The site on the bacterial endoribonuclease HigB mixes nonpolar side chains with acidic and basic ones, across helices and neighboring loops. A binder must cover the greasy patches without stripping water from charges that it leaves unpaired. The binder here is a nanobody, numbered sequentially along its chain.

HigB sequence: MAFAKIKHRGLKEVFIKGRSSRIGYQYQANATRILDFLDVIHELEDCNGYRDFHSLKGNRKGQYAMSVSGNYRIVFTYRDGDVTIEDFADYH

Starting nanobody: QVQLVESGGALVQPGGSLRLSCAASGFIYGFRVSRWYRQAPGKEREWVAGISSRTGLTSYEDSVKGRFTISRDDARNTVYLQMNSLKPEDTAVYYCAKRVYSLDGSSYDYWGQGTQVTVSS

Predicted starting complex, target first:
Amino acid sequence: MAFAKIKHRGLKEVFIKGRSSRIGYQYQANATRILDFLDVIHELEDCNGYRDFHSLKGNRKGQYAMSVSGNYRIVFTYRDGDVTIEDFADYH
Amino acid sequence: QVQLVESGGALVQPGGSLRLSCAASGFIYGFRVSRWYRQAPGKEREWVAGISSRTGLTSYEDSVKGRFTISRDDARNTVYLQMNSLKPEDTAVYYCAKRVYSLDGSSYDYWGQGTQVTVSS
């Protein structure tokens, strides 16, 4: 799938440059793996069973999450074959 | 200027095997994802497989899982598609595509000219 936009600056830096001072060092390898996975797959259903992929509810209805580690998630939306990376969120 | 060249397409019997290659002519840093697509006569081009150059993660279309393997050789800037247990429905022109990202996060896909695979019934 293609990235329409990466709204989180730290995740954009990790994806494009391989590192970021805006993302804790301990999360960057998993964040890279998640972003590369979303880039290489063809359709949203390919996310099933990967890193606790699930739909979000409430004020994030229409958004999806994947677990980076522990408390942190990558939040994204999907439209017409394109992914938008919305947030790097702490689930505490 | 970057050009992609597919090779390895041939006529084979059902149950046979082929290995396709996709080489970049010219030199470019930062291919991130390489993909194989195929197009049978009268049908839309369909995605077959993909590989991330950075992490080696792979993805496959359901009908080719367990039969096809995508792989890479970073030293040669080349991507392969090993096709086993070939079926008549695999008959198509096979295309490779390679994606790069600019610093602002926009992407570009480079495409090859295609290689013909024919599986005789």

Every structure and binding effect described here is computed, not measured. Each candidate adds mutations to the template, the best design so far, which is initially the starting nanobody.

V33K+G105R replaces Val33, which rests on HigB Asp39 and Val40, and Gly105, which grazes HigB Lys12 and Ile16. The pair is computed to be strongly unfavorable. No reliable binding geometry emerges; a charge against the target's valine may be costly, as may the bulk of arginine.

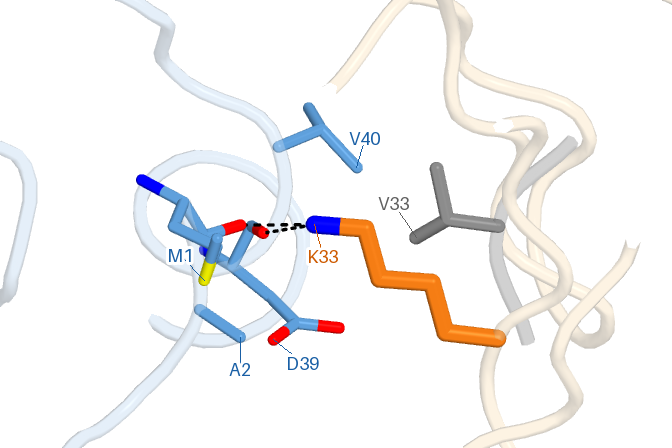
V33K near HigB Asp39 and Val40, with the old side chain gray, the new one orange and target residues blue. In every panel, a dashed line is a polar contact in that particular model; only those that persist from model to model count as bonds in the text.

In S52T+R54T+T55S, the original Ser52 skims HigB Asp36 and Val40, Arg54 engages HigB Phe15 and Thr32 and pairs with Asp36, and Thr55 hydrogen-bonds to that aspartate. The candidate comes out behind in the prediction. Its placement is uncertain, but an uncompensated loss of the salt bridge is a plausible cause.

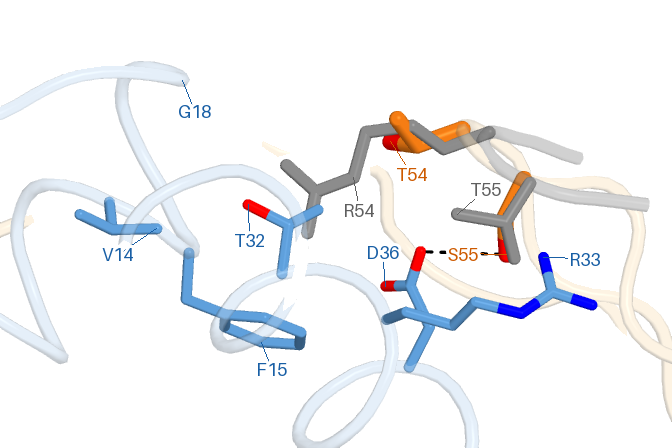
R54T+T55S beside HigB Phe15, Thr32, Arg33 and Asp36.

I51L+L57I swaps isomers at Ile51, marginally in contact with HigB Val40, and Leu57, which lies against HigB Arg33, Asp36 and Phe37. This is predicted to boost binding and becomes the template. Leu51 stays peripheral, while Ile57 meets HigB Phe37 and Val40, and the nanobody's Ser52 also settles onto that valine. A branch nearer the backbone may suit this nonpolar patch, though neither mutation is tested alone.

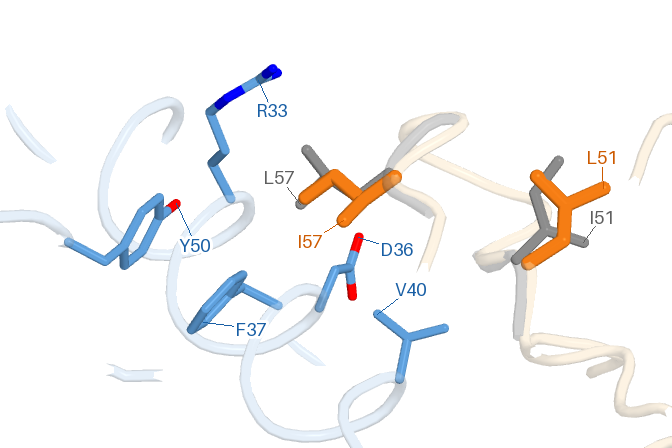
I51L+L57I with HigB Arg33, Asp36, Phe37 and Val40.

R54K+Y101H changes Arg54, the partner of HigB Asp36, and Tyr101, which covers HigB Phe15 and Ile16 and hydrogen-bonds to Asp39. The prediction puts it far behind. There is no trustworthy pose to inspect, but lysine lacks arginine's flat hydrogen-bonding group and histidine lacks tyrosine's reach.

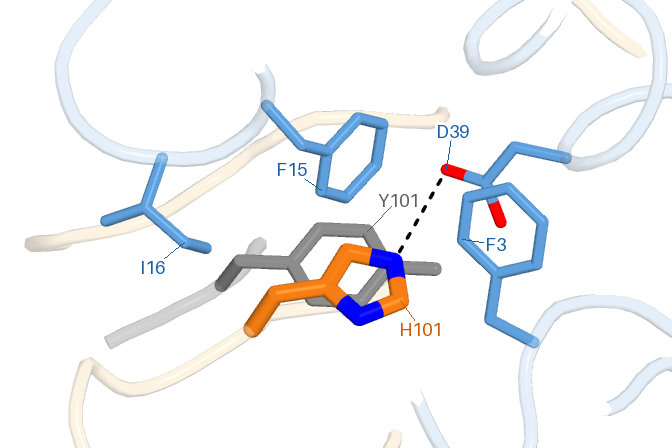
Y101H among HigB Phe3, Phe15, Ile16 and Asp39.

V33K+R54V+G105W alters Val33 on HigB Asp39 and Val40, Arg54 on HigB Asp36, and Gly105 near HigB Lys12 and Ile16. Binding is predicted to diminish sharply. The complex is poorly defined; a buried charge, a lost salt bridge and crowding by tryptophan could each contribute.

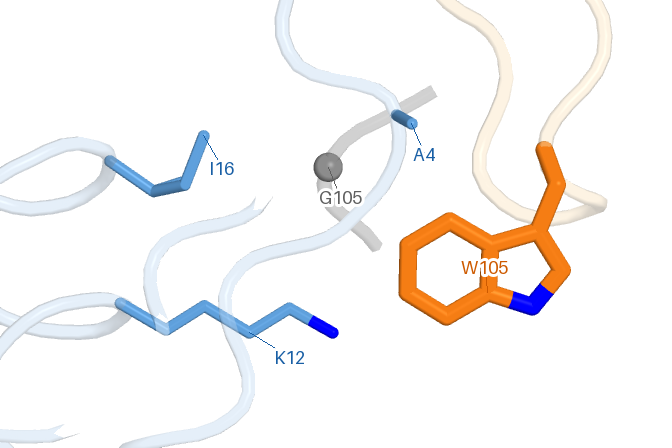
G105W laid onto the template's pose, near HigB Ala4, Lys12 and Ile16.

R32L+V33I+R35Q acts on CDR1, where Arg32 hydrogen-bonds to the backbone of HigB Phe15 and Ile16, Arg35 to that of Asp39, and Val33 touches HigB Asp39 and Val40. The set is computed to be unfavorable. Ile33 keeps the valine's partners, but Leu32 and Gln35 find no lasting contact, suggesting that the arginines' backbone bonds matter.

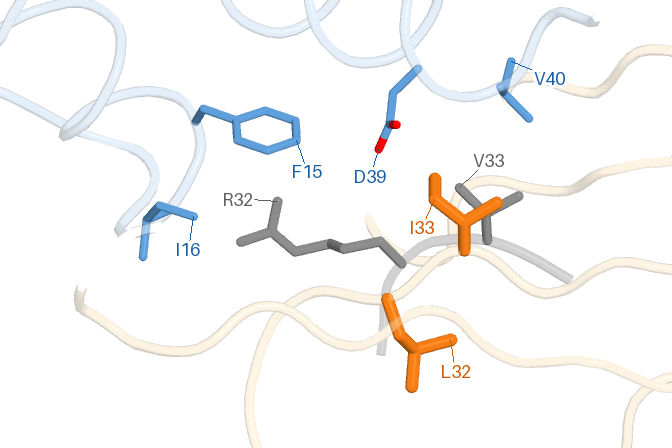
R32L+V33I with HigB Phe15, Ile16, Asp39 and Val40.

G50I adds a side chain to Gly50, which only brushes HigB Val40. This single mutation comes out far behind in the prediction. No dependable pose remains, probably because isoleucine does not fit the available space.

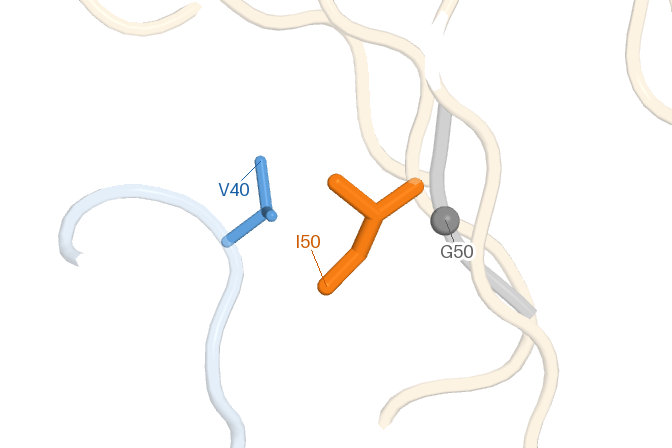
G50I next to HigB Val40.

I57L+S102G+D104S changes Ile57 on HigB Phe37 and Val40, Ser102 at the edge of HigB Ile16, and Asp104, whose backbone bonds to HigB Lys12. The computed effect is very unfavorable. Leu57 keeps only the phenylalanine, Ser104 loses the hydrogen bond, and Gly102 stays marginal. Thinner packing and a floppier CDR3 may share the blame.

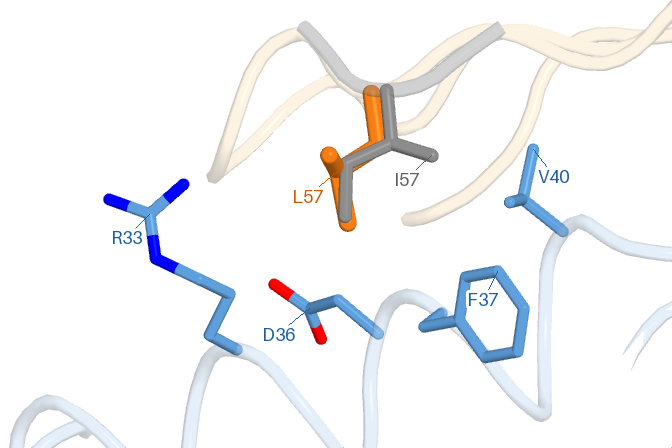
I57L facing HigB Phe37 and Val40.

S52D+I57R puts charges in place of Ser52, against HigB Val40, and Ile57, against HigB Phe37 and Val40. It is predicted to diminish binding greatly. The nanobody cannot be placed with confidence, consistent with the cost of burying charge on a nonpolar patch.

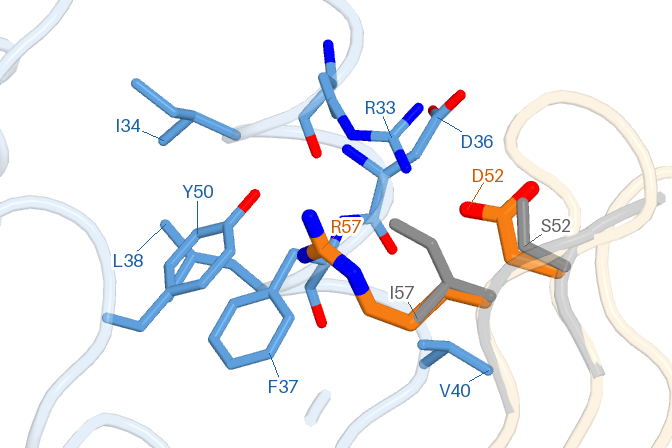
S52D+I57R laid onto the template's pose, near HigB Asp36, Phe37 and Val40.

S59L enlarges Ser59, which touches HigB Ile41. The mutation is computed to be favorable and is carried forward. Leu59 spans HigB Val40, Ile41 and Asp46, and the nanobody's Arg35 gains hydrogen bonds to the target backbone. Extra nonpolar burial probably outweighs the contacts lost elsewhere, such as that of Ile57 with HigB Val40.

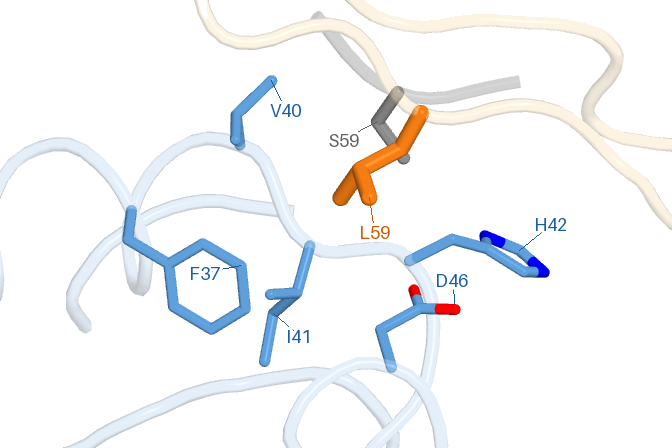
S59L with HigB Val40, Ile41, His42 and Asp46.

S52H+G105F puts rings at Ser52, on HigB Val40, and Gly105, just within reach of HigB Lys12 and Ile16. In the prediction it falls behind. The nanobody docks differently: His52 meets HigB Phe3, Phe15, Ile16 and Asp39, while Phe105 has no stable partner. The original arrangement may not accommodate the added bulk.

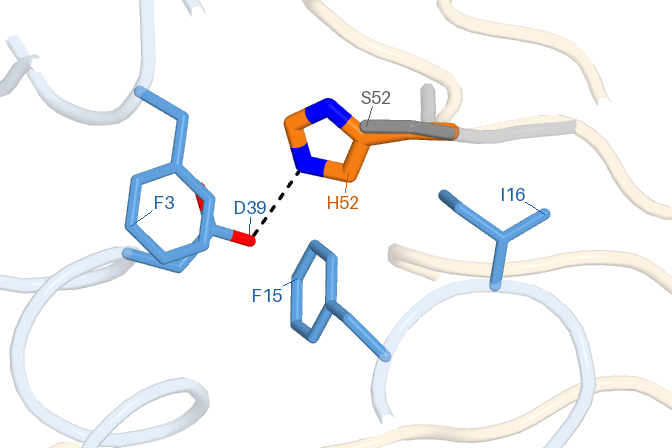
S52H near HigB Phe3, Phe15, Ile16 and Asp39, with the template laid onto the new pose.

S52A+R54T+T55D changes Ser52 on HigB Val40, Arg54 on HigB Phe15 and Asp36, and Thr55 on HigB Arg33 and Asp36. It comes out ahead in the prediction and is the new template. Ala52 nestles against HigB Asp36 and Val40, and Thr54 hydrogen-bonds to that aspartate. Asp55 forms salt bridges with HigB Arg33 and Arg51 and a hydrogen bond with Tyr50. Since R54T also appears in the unfavorable S52T+R54T+T55S, its value seems to depend on its neighbors, with the new acid perhaps repaying the lost ion pair.

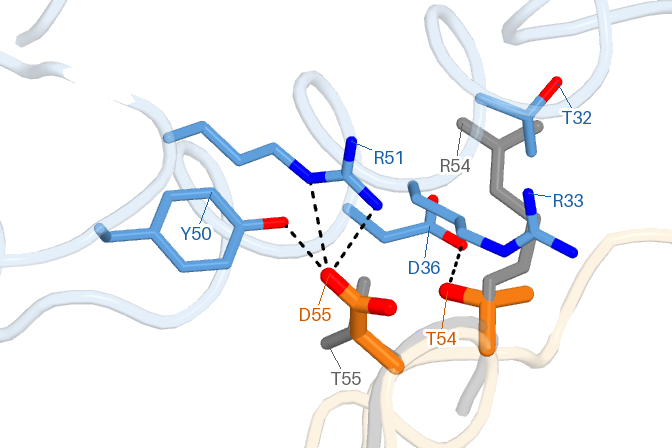
R54T+T55D near HigB Arg33, Asp36, Tyr50 and Arg51, with the previous template laid onto the new pose.

I57V+L59D+Y101L replaces Ile57 on HigB Phe37 and Tyr50, Leu59 on HigB Val40, Ile41 and Asp46, and Tyr101 on HigB Phe3, Phe15, Ile16 and Asp39. A steep drop in binding is predicted. No pose is convincing, but Asp59 would face a target acid, and Leu101 cannot make tyrosine's side-chain hydrogen bonds.

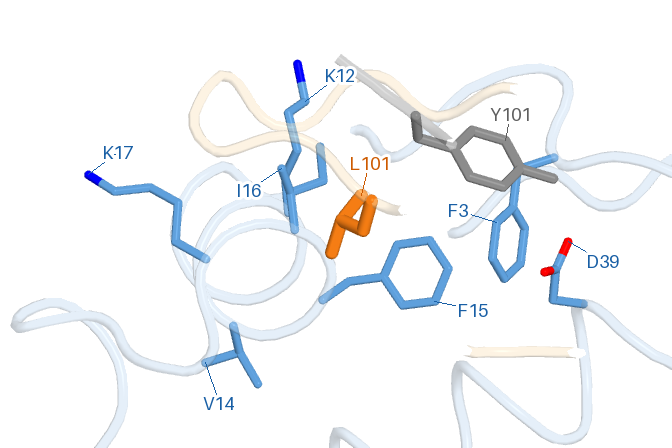
Y101L laid onto the template's pose, among HigB Phe3, Phe15, Ile16 and Asp39.

R35Q+Y101N+L103Y alters Arg35 and Tyr101, both bonded to HigB Asp39, and Leu103, which lies along HigB Lys12, Glu13, Ile16 and Lys17. The combination is computed to be unfavorable. Tyr103 keeps those contacts and adds a hydrogen bond to HigB Arg9, but Gln35 loses the salt bridge while retaining the backbone bond, and Asn101 hardly reaches the target. The losses apparently dominate.

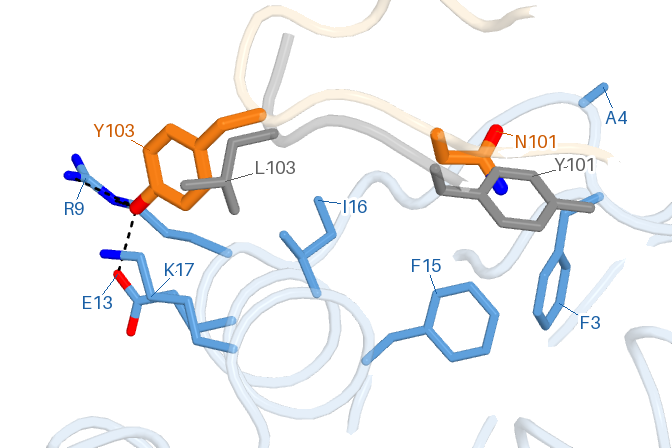
Y101N+L103Y with HigB Phe3, Arg9, Phe15 and Ile16.

T54R+L59S+S102T restores the starting residues at Thr54, on HigB Arg33 and Asp36, and Leu59, on HigB Val40, Ile41 and Asp46, and changes Ser102 near HigB Ile16. It lands far behind in the prediction. Arg54 pairs with HigB Asp36 again, but Asp55 lets go of HigB Tyr50 and Arg51. Ser59 retains only HigB Ile41, and Thr102 stays peripheral. Both polar and nonpolar losses likely count.

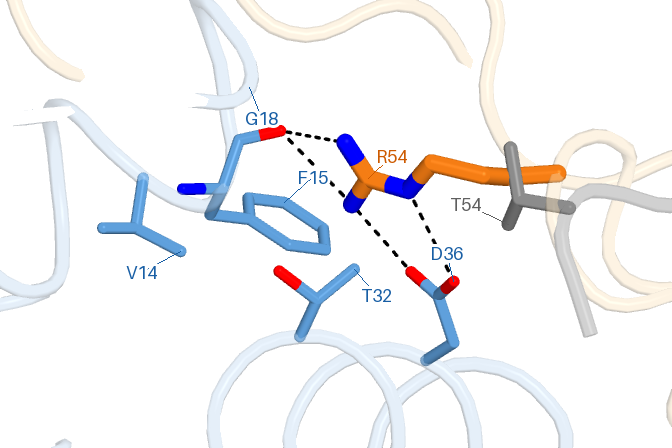
T54R near HigB Phe15, Thr32 and Asp36, with the template laid onto the new pose.

R35S+L51R+L103V changes Arg35, paired with HigB Asp39, Leu51, skirting HigB Val40, and Leu103, on the target helix around Lys12 and Ile16. It is predicted to diminish binding. The pose shifts, Ser35 disengages, Val103 only grazes HigB Ile16, and Arg51 remains marginal. The two shortened side chains probably lack the necessary reach.

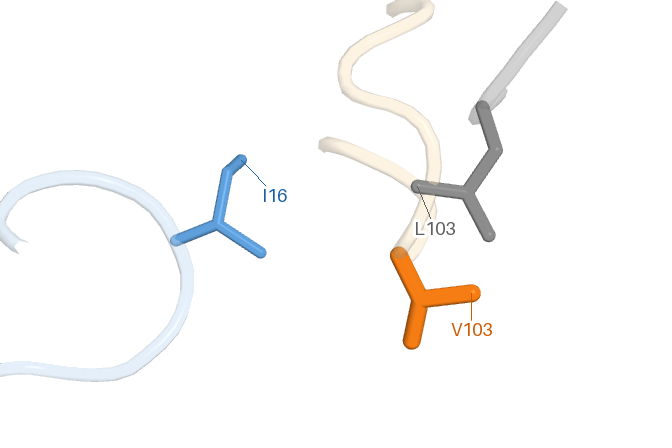
L103V beside HigB Ile16, with the template laid onto the new pose.

T54R+S102T replaces Thr54, hydrogen-bonded to HigB Asp36, and Ser102, on the fringe of HigB Ile16. The candidate comes out behind in the prediction. Arg54 regains its salt bridge and Thr102 adds little, while Asp55 again loses HigB Tyr50 and Arg51, so the arginine may disturb that network. The setback is smaller than when L59S is included, which supports the value of the nanobody's Leu59.

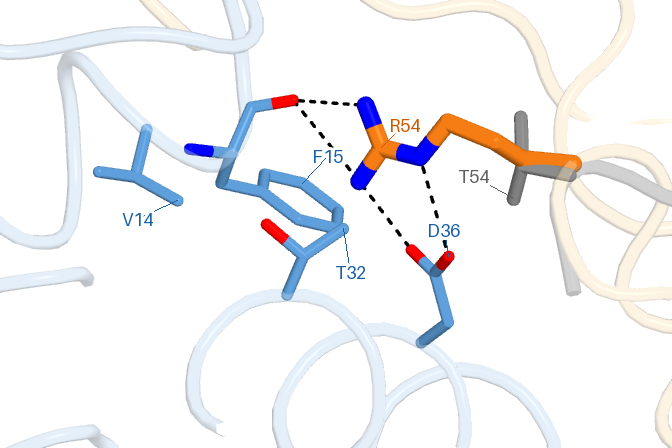
T54R by HigB Phe15, Thr32 and Asp36, with the template laid onto the new pose.

The best design carries I51L+S52A+R54T+T55D+L57I+S59L, all in CDR2. It comes out far ahead of the starting nanobody in the prediction, with a confidently modelled interface.

Final nanobody: QVQLVESGGALVQPGGSLRLSCAASGFIYGFRVSRWYRQAPGKEREWVAGLASTDGITLYEDSVKGRFTISRDDARNTVYLQMNSLKPEDTAVYYCAKRVYSLDGSSYDYWGQGTQVTVSS

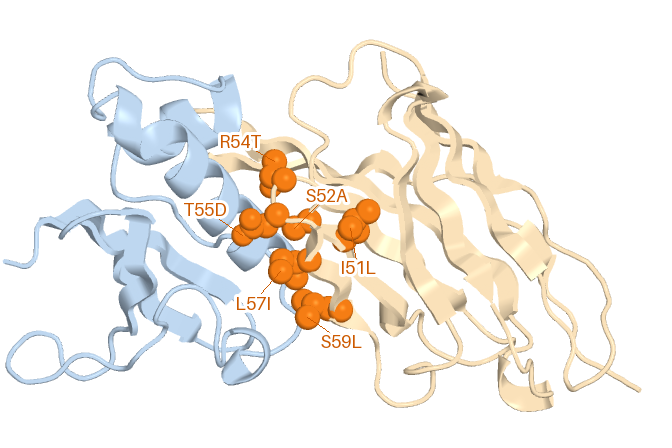
The final complex, with HigB pale blue, the nanobody pale orange and side chains that differ from the start as orange spheres.

The predictions favor a CDR2 that covers HigB Phe37, Val40 and Ile41 with nonpolar side chains, Ile57 and Leu59, while staying small at Gly50 and Ala52. Beside that patch they favor a short hydrogen-bond donor, Thr54, for HigB Asp36, together with an acid, Asp55, for HigB Arg33, Tyr50 and Arg51. Only nanobody positions 50 and 59 are tested singly, so the other preferences are inferred from combinations.

Elsewhere, the predictions favor keeping the nanobody's long, basic Arg32 and Arg35, which reach the target backbone and HigB Asp36 and Asp39. In CDR3, Tyr101 offers a ring to HigB Phe3, Phe15 and Ile16 and a hydrogen bond to Asp39, while Leu103 is long enough to cover the adjoining helix. They argue against shortening these anchors, adding bulk at nanobody positions 50, 52 or 105, and placing charge at positions 33, 52, 57 or 59, around HigB Val40.